# Designing an antibody Fv against thioredoxin

A loop tryptophan was the landmark of this site on thioredoxin, with a helix proline and several charged side chains nearby. Nothing was measured: all structures and binding effects were computed predictions.

Target: MEQIKELTDEKLANITQNGRVVVEFSADWCPDCRFLEPFMPAIEQDFADAKFYNVDRDESIDIAKKLNIMGIPSFVVYQDGQEIGRLVNKDRKTKKEVEDFLRSLD

Starting Fv: VH: QVQLPESGPRLVKPSETLSLTCSVSGESITSGIKLWTWIRQHPGKGLEWIGNIDKYGDTKYSPSLKTRLTISIDTSKNQFYLRLNSATAADTAVYYCARIQAIKIRGRKSLLGMDVWGQGTTVTVSS VL: DIVMTQSPLSLPVTPGEPASISCRSSQSLLSLKGVNMLDWYLQKPGQSPQLLIYLASRRFSGVPDRFSGSGSGTYFTLKISRVEAEDVGVYYCMQSVEYPFTFGQGTKVEIK

A model of the two together, with the target as the first chain:
């Protein structure tokens, strides 16, 4: 998964403009993000038709606020530049919950 | 010097709401990356984590209290708050606020621990 | 929830002698980056808790070097190389690897 430290409006548009793109917002200190981290490689493999990006929420706070990212880890999914779904909340997320969310967008 | 005085009613009647305030002095509540934390200690027992809130308003709650618990923050007053609805005698405890900081270690942020504590306030839930 | 179990629960000590407290977790506290998310706190009589050790082995600022932490995974130790009278109180370990954060039951250290 490609890591993005400082996400801007311009960069977001560039990385999401074509195909399916999954953007994960997280922070290294976050226990719920650490819980999910070991499962992300398998999720990426199971959804290999999408590009996955990880954004540090604390280094990208302006864009996270614009997107109303309330809680981490959170996911926003784009198709050809348009948001098609999100899993944004304060709860811990399991591998199954993330996979079920991603499948629901088909 | 950062200080975290707790304040609020010391006596709460059963079924009423336990409400406490933590006033942050010596720094801005929005400075850096911090978890503003509530801890309690029942008489003769150990420490129990209640929950925390960050400067973005993101909360984490103890599962045992989650249905009755609200933690909130007012950055303009430099304060964060605890509300525990439907109080019972089992909620009688000393309540502490505490600060957790995230620090950078080898290019990644990790939680340091509760490095500042309030003095604690005793809340009794009784008729 | 991760259960934290301390031993012993009561530790009478003689000043000048070493003391050791153990903490065992029901799950590993080791993160993927090799960092153990384990703190040690001291609550002196009539006082708020204070941080002694974070990340299993790092001494917090102002904590005397007679305090040391060690261990990894599920088993951790706090050692006091030469106990002083001011070291009396209840010692707690706490994990912050996952929510809810959980404490051990406490170890009461007192002068015998």
């Amino acid at each position: 998964m490609e890591q993005i430290k400082e996400l801007t409006d311009e960069k977001l548009a560039n990385i999401t403009q074509n195909g399916r793109v999954v953007v994960e917002f997280s922070a290294d200190w976050c226990p719920d993000c650490r819980f999910l981290e070991p499962f992300m490689p398998a999720i990426e493999q199971d959804f290999a038709d999408a590009k996955f990006y990880n954004v540090d929420r604390d280094e990208s706070i302006d864009i996270a606020k614009k997107l109303n990212i309330m809680g981490i880890p959170s996911f926003v999914v784009y198709q050809d530049g348009q948001e098609i779904g999100r899993l944004v909340n304060k709860d811990r997320k399991t591998k199954k919950e993330v996979e079920d969310f991603l499948r629901s967008l088909d | 010097q950062v200080q975290l005085p707790e304040s609020g009613p010391r006596l709460v009647k059963p079924s009423e709401t336990l409400s406490l305030t933590c006033s942050v002095s010596g720094e801005s509540i929005t400075s850096g990356i911090k978890l503003w934390t509530w801890i309690r200690q029942h008489p003769g027992k150990g420490l129990e984590w209640i929950g925390n809130i960050d400067k973005y308003g993101d909360t984490k709650y103890s599962p045992s209290l989650k249905t009755r618990l609200t933690i909130s923050i007012d950055t303009s007053k430099n304060q964060f708050y605890l509300r525990l609805n439907s109080a019972t005698a089992a909620d009688t405890a000393v309540y502490y606020c505490a600060r957790i900081q995230a620090i950078k270690i080898r290019g990644r942020k990790s939680l340091l621990g509760m490095d500042v504590w309030g003095q604690g306030t005793t809340v009794t839930v009784s008729s | 929830d991760i259960v934290m179990t301390q031993s012993p629960l009561s530790l009478p000590v003689t000043p000048g002698e070493p003391a050791s407290i153990s903490c065992r977790s029901s799950q590993s506290l080791l993160s993927l980056k090799g960092v153990n998310m384990l703190d040690w706190y001291l609550q002196k009589p009539g006082q708020s808790p204070q941080l002694l050790i974070y990340l299993a082995s790092r001494r917090f600022s102002g904590v005397p070097d007679r305090f040391s932490g060690s261990g990894s995974g599920t088993y951790f130790t706090l050692k006091i190389s030469r106990v002083e009278a001011e070291d009396v109180g209840v010692y707690y370990c706490m994990q912050s690897v996952e929510y809810p954060f959980t404490f051990g039951q406490g170890t009461k250290v007192e002068i015998k």

Numbering is sequential along each chain. H: and L: mark the binder's heavy and light chains, and unprefixed residues are the target's.

Initially, H:I33, H:L35 and CDR-H3 surrounded the tryptophan, W29, while H:L111, L:Y99 and L:F101 covered P31.

## 1. H:L35V and H:R108G

With H:L35V and H:R108G, predicted binding appeared unaffected, and the start remained the running best. Valine still lay against W29. Glycine gave up the CDR-H3 arginine's packing and salt bridge with D28, and H:L111 left P31, suggesting these contacts were dispensable here, unless valine compensated.

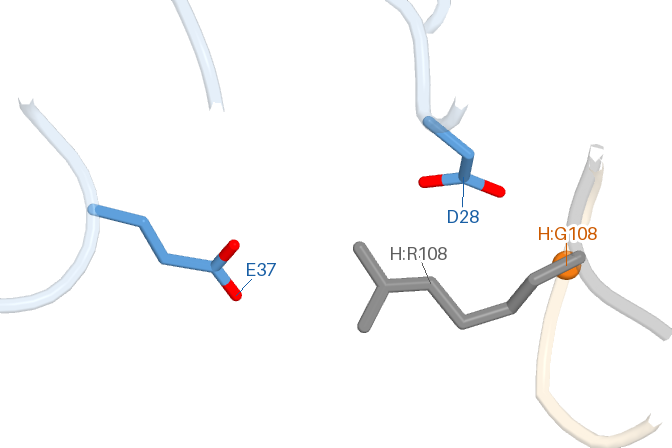
H:R108G near D28 and E37, with the old side chain gray, the new orange and target residues blue. Dashes in these pictures mark polar contacts in a single prediction; only those that persist from model to model count as bonds in the text.

## 2. L:Y99T

The L:Y99T variant was dropped, being predicted to bind far worse. The CDR-L3 tyrosine had rested on P31, and with threonine the complex could not be modelled reliably. Aromatic rings stack well on proline, which threonine probably could not mimic.

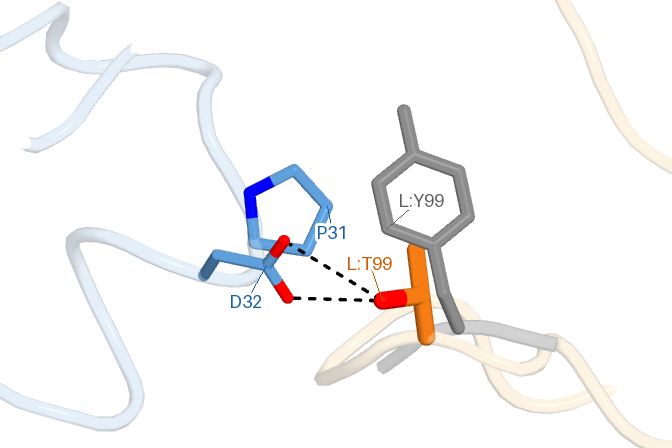
L:Y99T beside P31 and D32.

## 3. H:D54Y and L:S31T

Together, H:D54Y and L:S31T improved predicted affinity and were carried forward. In CDR-H2, aspartate's salt bridge to R57 gave way to a tyrosine that packed against W29, R57 and D58 and hydrogen-bonded to D58. In CDR-L1, threonine replaced a hydrogen bond to R34 with packing. Nearby contacts shifted too, with H:T59 gaining a hydrogen bond to K90. The ring's broad contact plausibly helped, though this trial did not separate the edits.

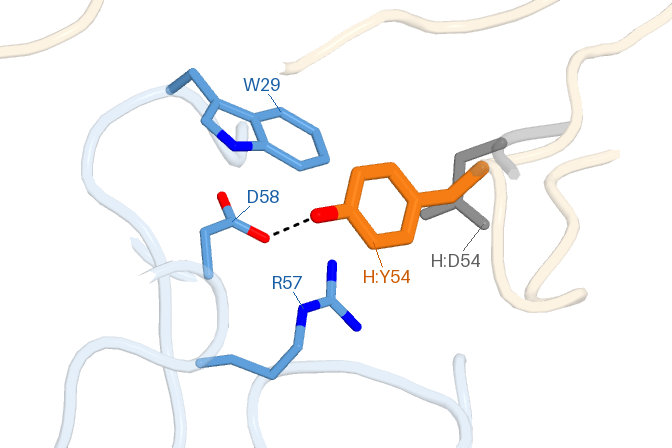
H:D54Y among W29, R57 and D58.

## 4. H:T59Y

In the presence of H:T59Y, modelled binding appeared unchanged, so threonine stayed. This CDR-H2 position exchanged its hydrogen bond to K90 for packing against the same lysine, apparently an even trade.

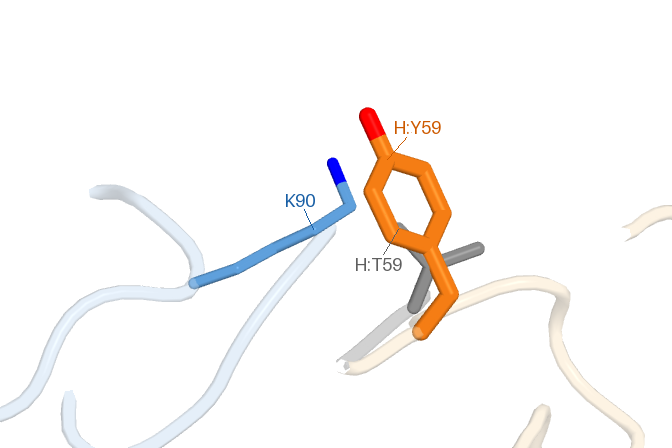
H:T59Y next to K90.

## 5. L:S96T and L:V97F

The variant with L:S96T and L:V97F was a keeper, predicted to bind better, and became the running best. Both CDR-L3 positions had only grazed P31, with valine also brushing R34. Afterwards, both made backbone hydrogen bonds to R34. The bulkier side chains may have settled the loop against the target helix, but neither could be credited alone.

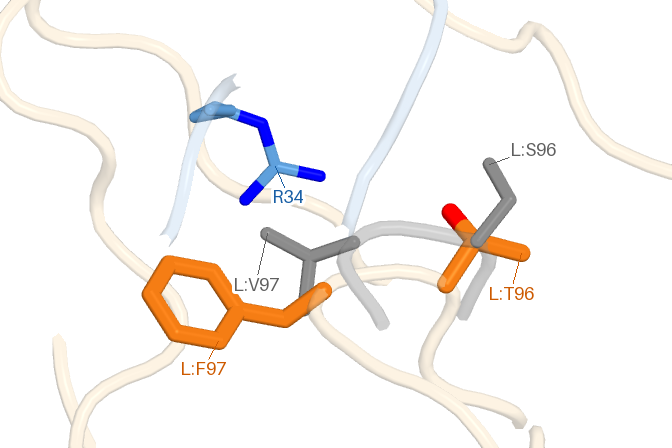
L:S96T and L:V97F beside R34.

## 6. H:Y56E and L:E98H

Combining H:Y56E and L:E98H weakened predicted affinity, and neither was kept. The CDR-H2 tyrosine had lain against D58 and I61, whereas glutamate scarcely reached I61 and K65. In CDR-L3, histidine touched F35 in place of the salt bridge to R92. Lost ring packing or an acid near D58 could have been responsible, though contacts also changed elsewhere.

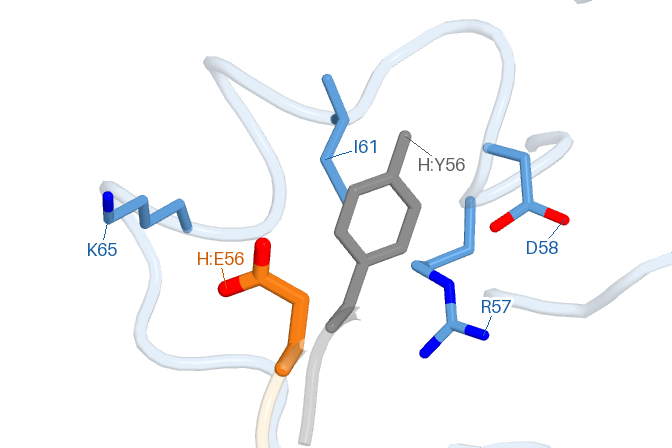
H:Y56E with R57, D58, I61 and K65.

## 7. L:Y99T

With L:Y99T, now made on the updated running best, predicted binding appeared greatly diminished, and tyrosine was retained. Threonine hydrogen-bonded to D32 and made a backbone hydrogen bond to R92, but no longer covered P31. Those polar contacts seemed a poor substitute for the ring.

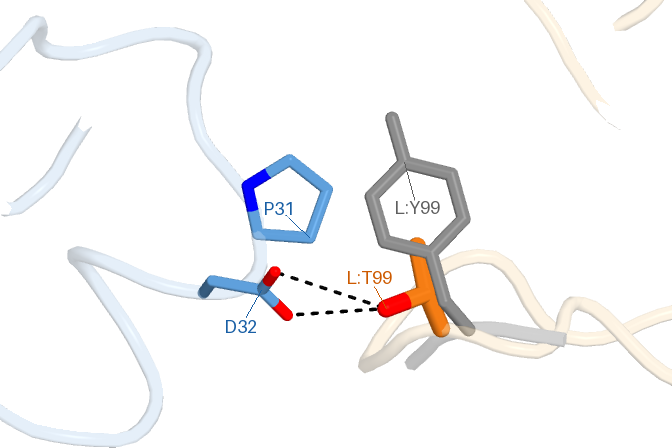
L:Y99T near P31 and D32.

## 8. L:E98Y

The L:E98Y variant brought no predicted gain or loss and was set aside. Tyrosine replaced the R92 salt bridge with packing against F35 and R92, while L:Y99 gained a backbone hydrogen bond to R92. A negative charge here therefore seemed replaceable.

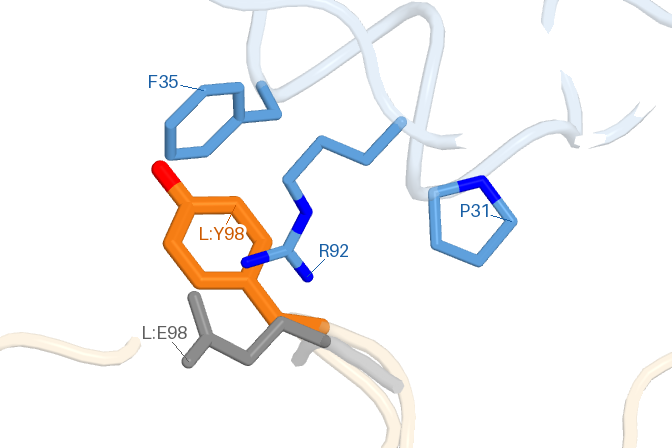
L:E98Y with P31, F35 and R92.

## 9. H:Y54K and L:F97Y

Pairing H:Y54K with L:F97Y sharply weakened predicted affinity, so both were discarded. Previously, H:Y54 had engaged W29 and D58, and L:F97 had bonded to R34. The variant gave no trustworthy binding geometry. Exchanging a ring for a positive charge near R57 was a plausible cause, although L:F97Y may have contributed.

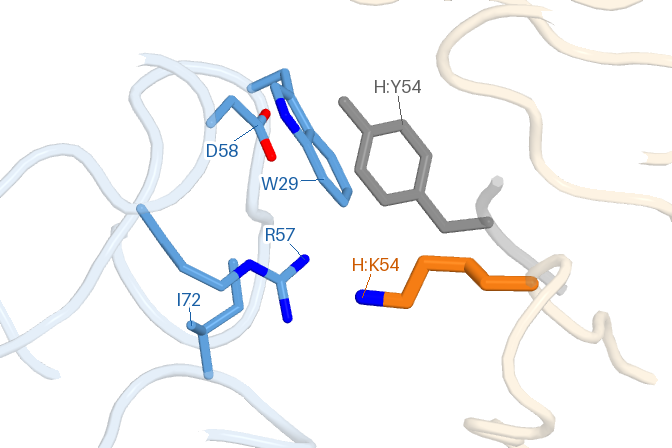
H:Y54K with W29, R57, D58 and I72.

## 10. H:Y54G

In the presence of H:Y54G, computed binding appeared diminished, and the running best stood. Glycine made no lasting target contact, losing the packing against W29 and D58 and the hydrogen bond to D58. This lone edit supported a role for the tyrosine side chain.

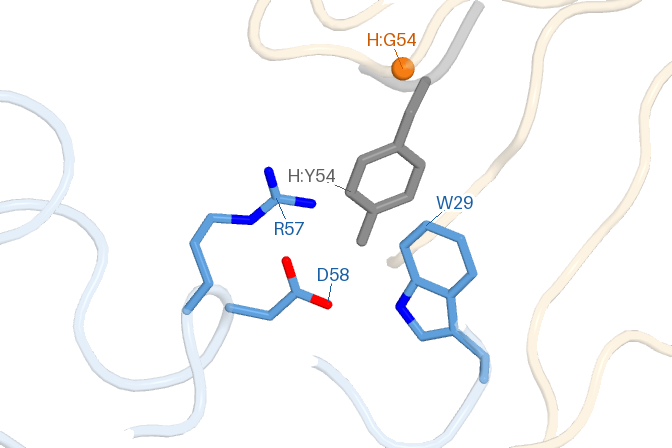
H:Y54G near W29, R57 and D58.

## 11. H:I33L and L:L32I

The variant with H:I33L and L:L32I was dropped for worse predicted binding. In CDR-H1, leucine still met W29, but in CDR-L1, isoleucine lost the contact with P38. Since the two side chains are isomers, branching probably mattered at one or both positions.

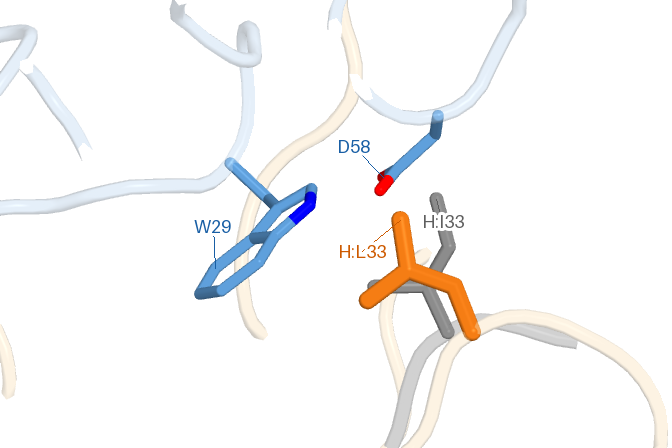
H:I33L beside W29 and D58.

## 12. H:Y54T

H:Y54T lowered expected affinity and was not kept. Threonine still touched W29 but lost both packing and hydrogen bonding with D58, and a new bond from H:Y56 to D58 did not make up the difference. Tyrosine's advantage seemed to lie in spanning both target residues.

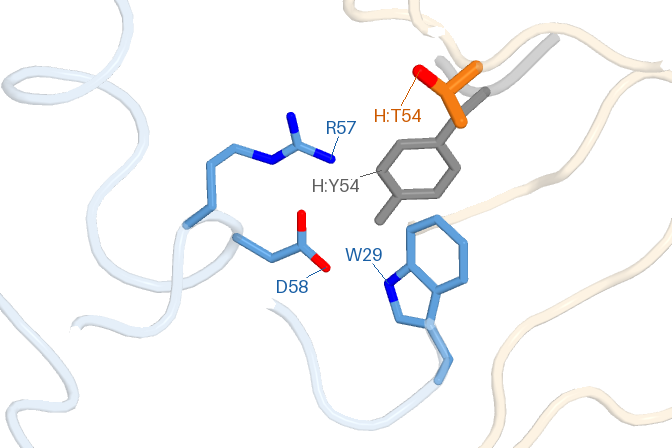
H:Y54T among W29, R57 and D58.

## 13. H:R108K and L:Y99D

With H:R108K and L:Y99D, predicted binding appeared reduced, and both were left behind. Lysine preserved the salt bridge to D28, but not the one arginine had by then formed with E37. Aspartate gained a backbone hydrogen bond to R92, yet abandoned P31 and placed a negative charge near D32. Either edit could have hurt, and the loss of the ring echoed L:Y99T.

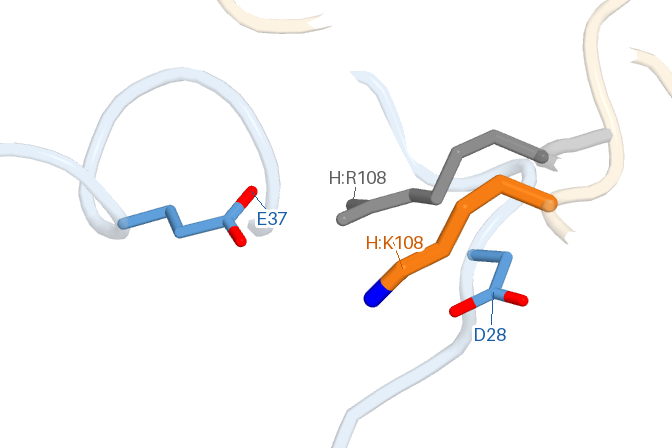
H:R108K with D28 and E37.

## 14. H:Y56K and H:D58N

The variant with H:Y56K and H:D58N was rejected, as it was modelled to bind far worse. Lysine lost tyrosine's hold on target D58 and I61. Asparagine surrendered the R57 salt bridge, instead touching K90 and hydrogen-bonding to the M70 backbone. H:Y54 also let go of D58, and H:T59 of K90, suggesting a disturbance across CDR-H2.

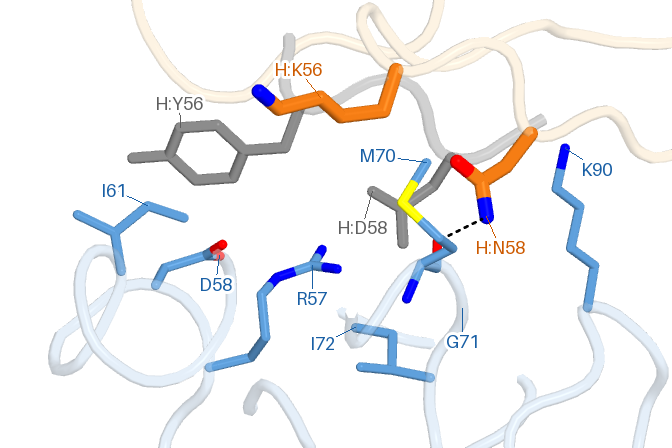
H:Y56K and H:D58N with target residues including R57, D58, I61, M70 and K90.

## 15. H:K60R

H:K60R weakened predicted affinity, so lysine stayed in CDR-H2. Arginine retained the salt bridge to D32 and the hydrogen bond to the K90 backbone, and added packing against K90 and D91. H:L111 left P31, but that had been tolerated in trial 1, so the contacts did not clearly explain the result.

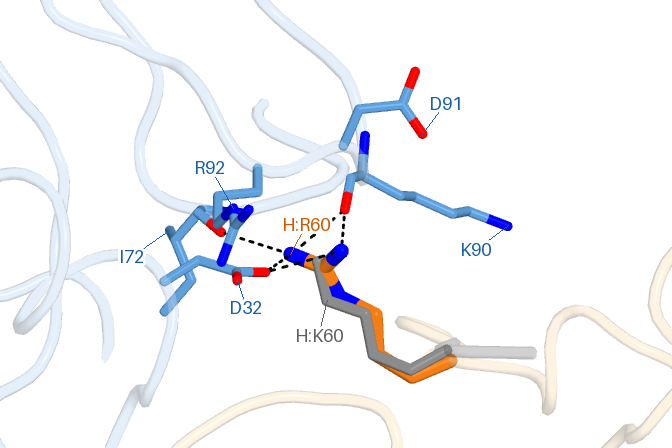
H:K60R with D32, I72, K90, D91 and R92.

## 16. H:Q101A

In the presence of H:Q101A, predicted binding appeared enhanced, and the edit was kept. Neither residue at this CDR-H3 position consistently touched the target, so contacts offered no explanation. An indirect effect on loop shape was possible.

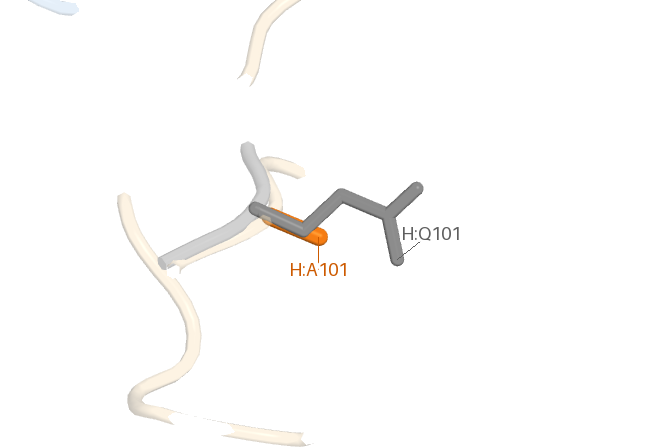
H:Q101A, with no target residue close enough to draw.

## The resulting design

The overall best carried H:D54Y, H:Q101A, L:S31T, L:S96T and L:V97F. It was predicted to bind far better than the start, with a confidently modelled interface.

Final Fv: VH: QVQLPESGPRLVKPSETLSLTCSVSGESITSGIKLWTWIRQHPGKGLEWIGNIYKYGDTKYSPSLKTRLTISIDTSKNQFYLRLNSATAADTAVYYCARIAAIKIRGRKSLLGMDVWGQGTTVTVSS VL: DIVMTQSPLSLPVTPGEPASISCRSSQSLLTLKGVNMLDWYLQKPGQSPQLLIYLASRRFSGVPDRFSGSGSGTYFTLKISRVEAEDVGVYYCMQTFEYPFTFGQGTKVEIK

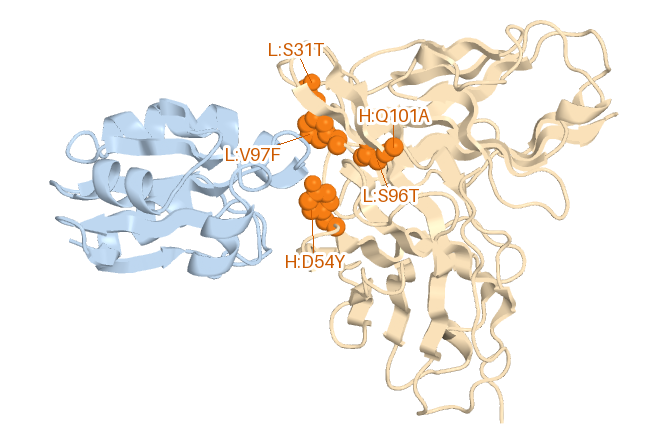
The final complex, with the target pale blue, the binder pale orange and changed side chains as orange spheres.

## What this target wanted

The predictions most clearly favored tyrosine at H:54, spanning W29 and D58, and at L:99, against P31. H:I33 and H:L35 supplied further nonpolar packing around W29, as H:L111 and L:F101 did around P31. Paired edits gave less direct support for H:Y56 against I61, L:L32 against P38, and L:T31, L:T96 and L:F97 near R34. Away from the contacts, alanine was preferred to glutamine at H:101.

The favored design also matched charges: H:D58 with R57, H:K60 with D32, H:R108 with D28 and E37, and L:E98 with R92, though tyrosine served about as well at L:98.

The predictions argued against small or charged replacements for the tyrosines at H:54, H:56 and L:99, and against assuming that conservative swaps, such as arginine at H:60, would be harmless.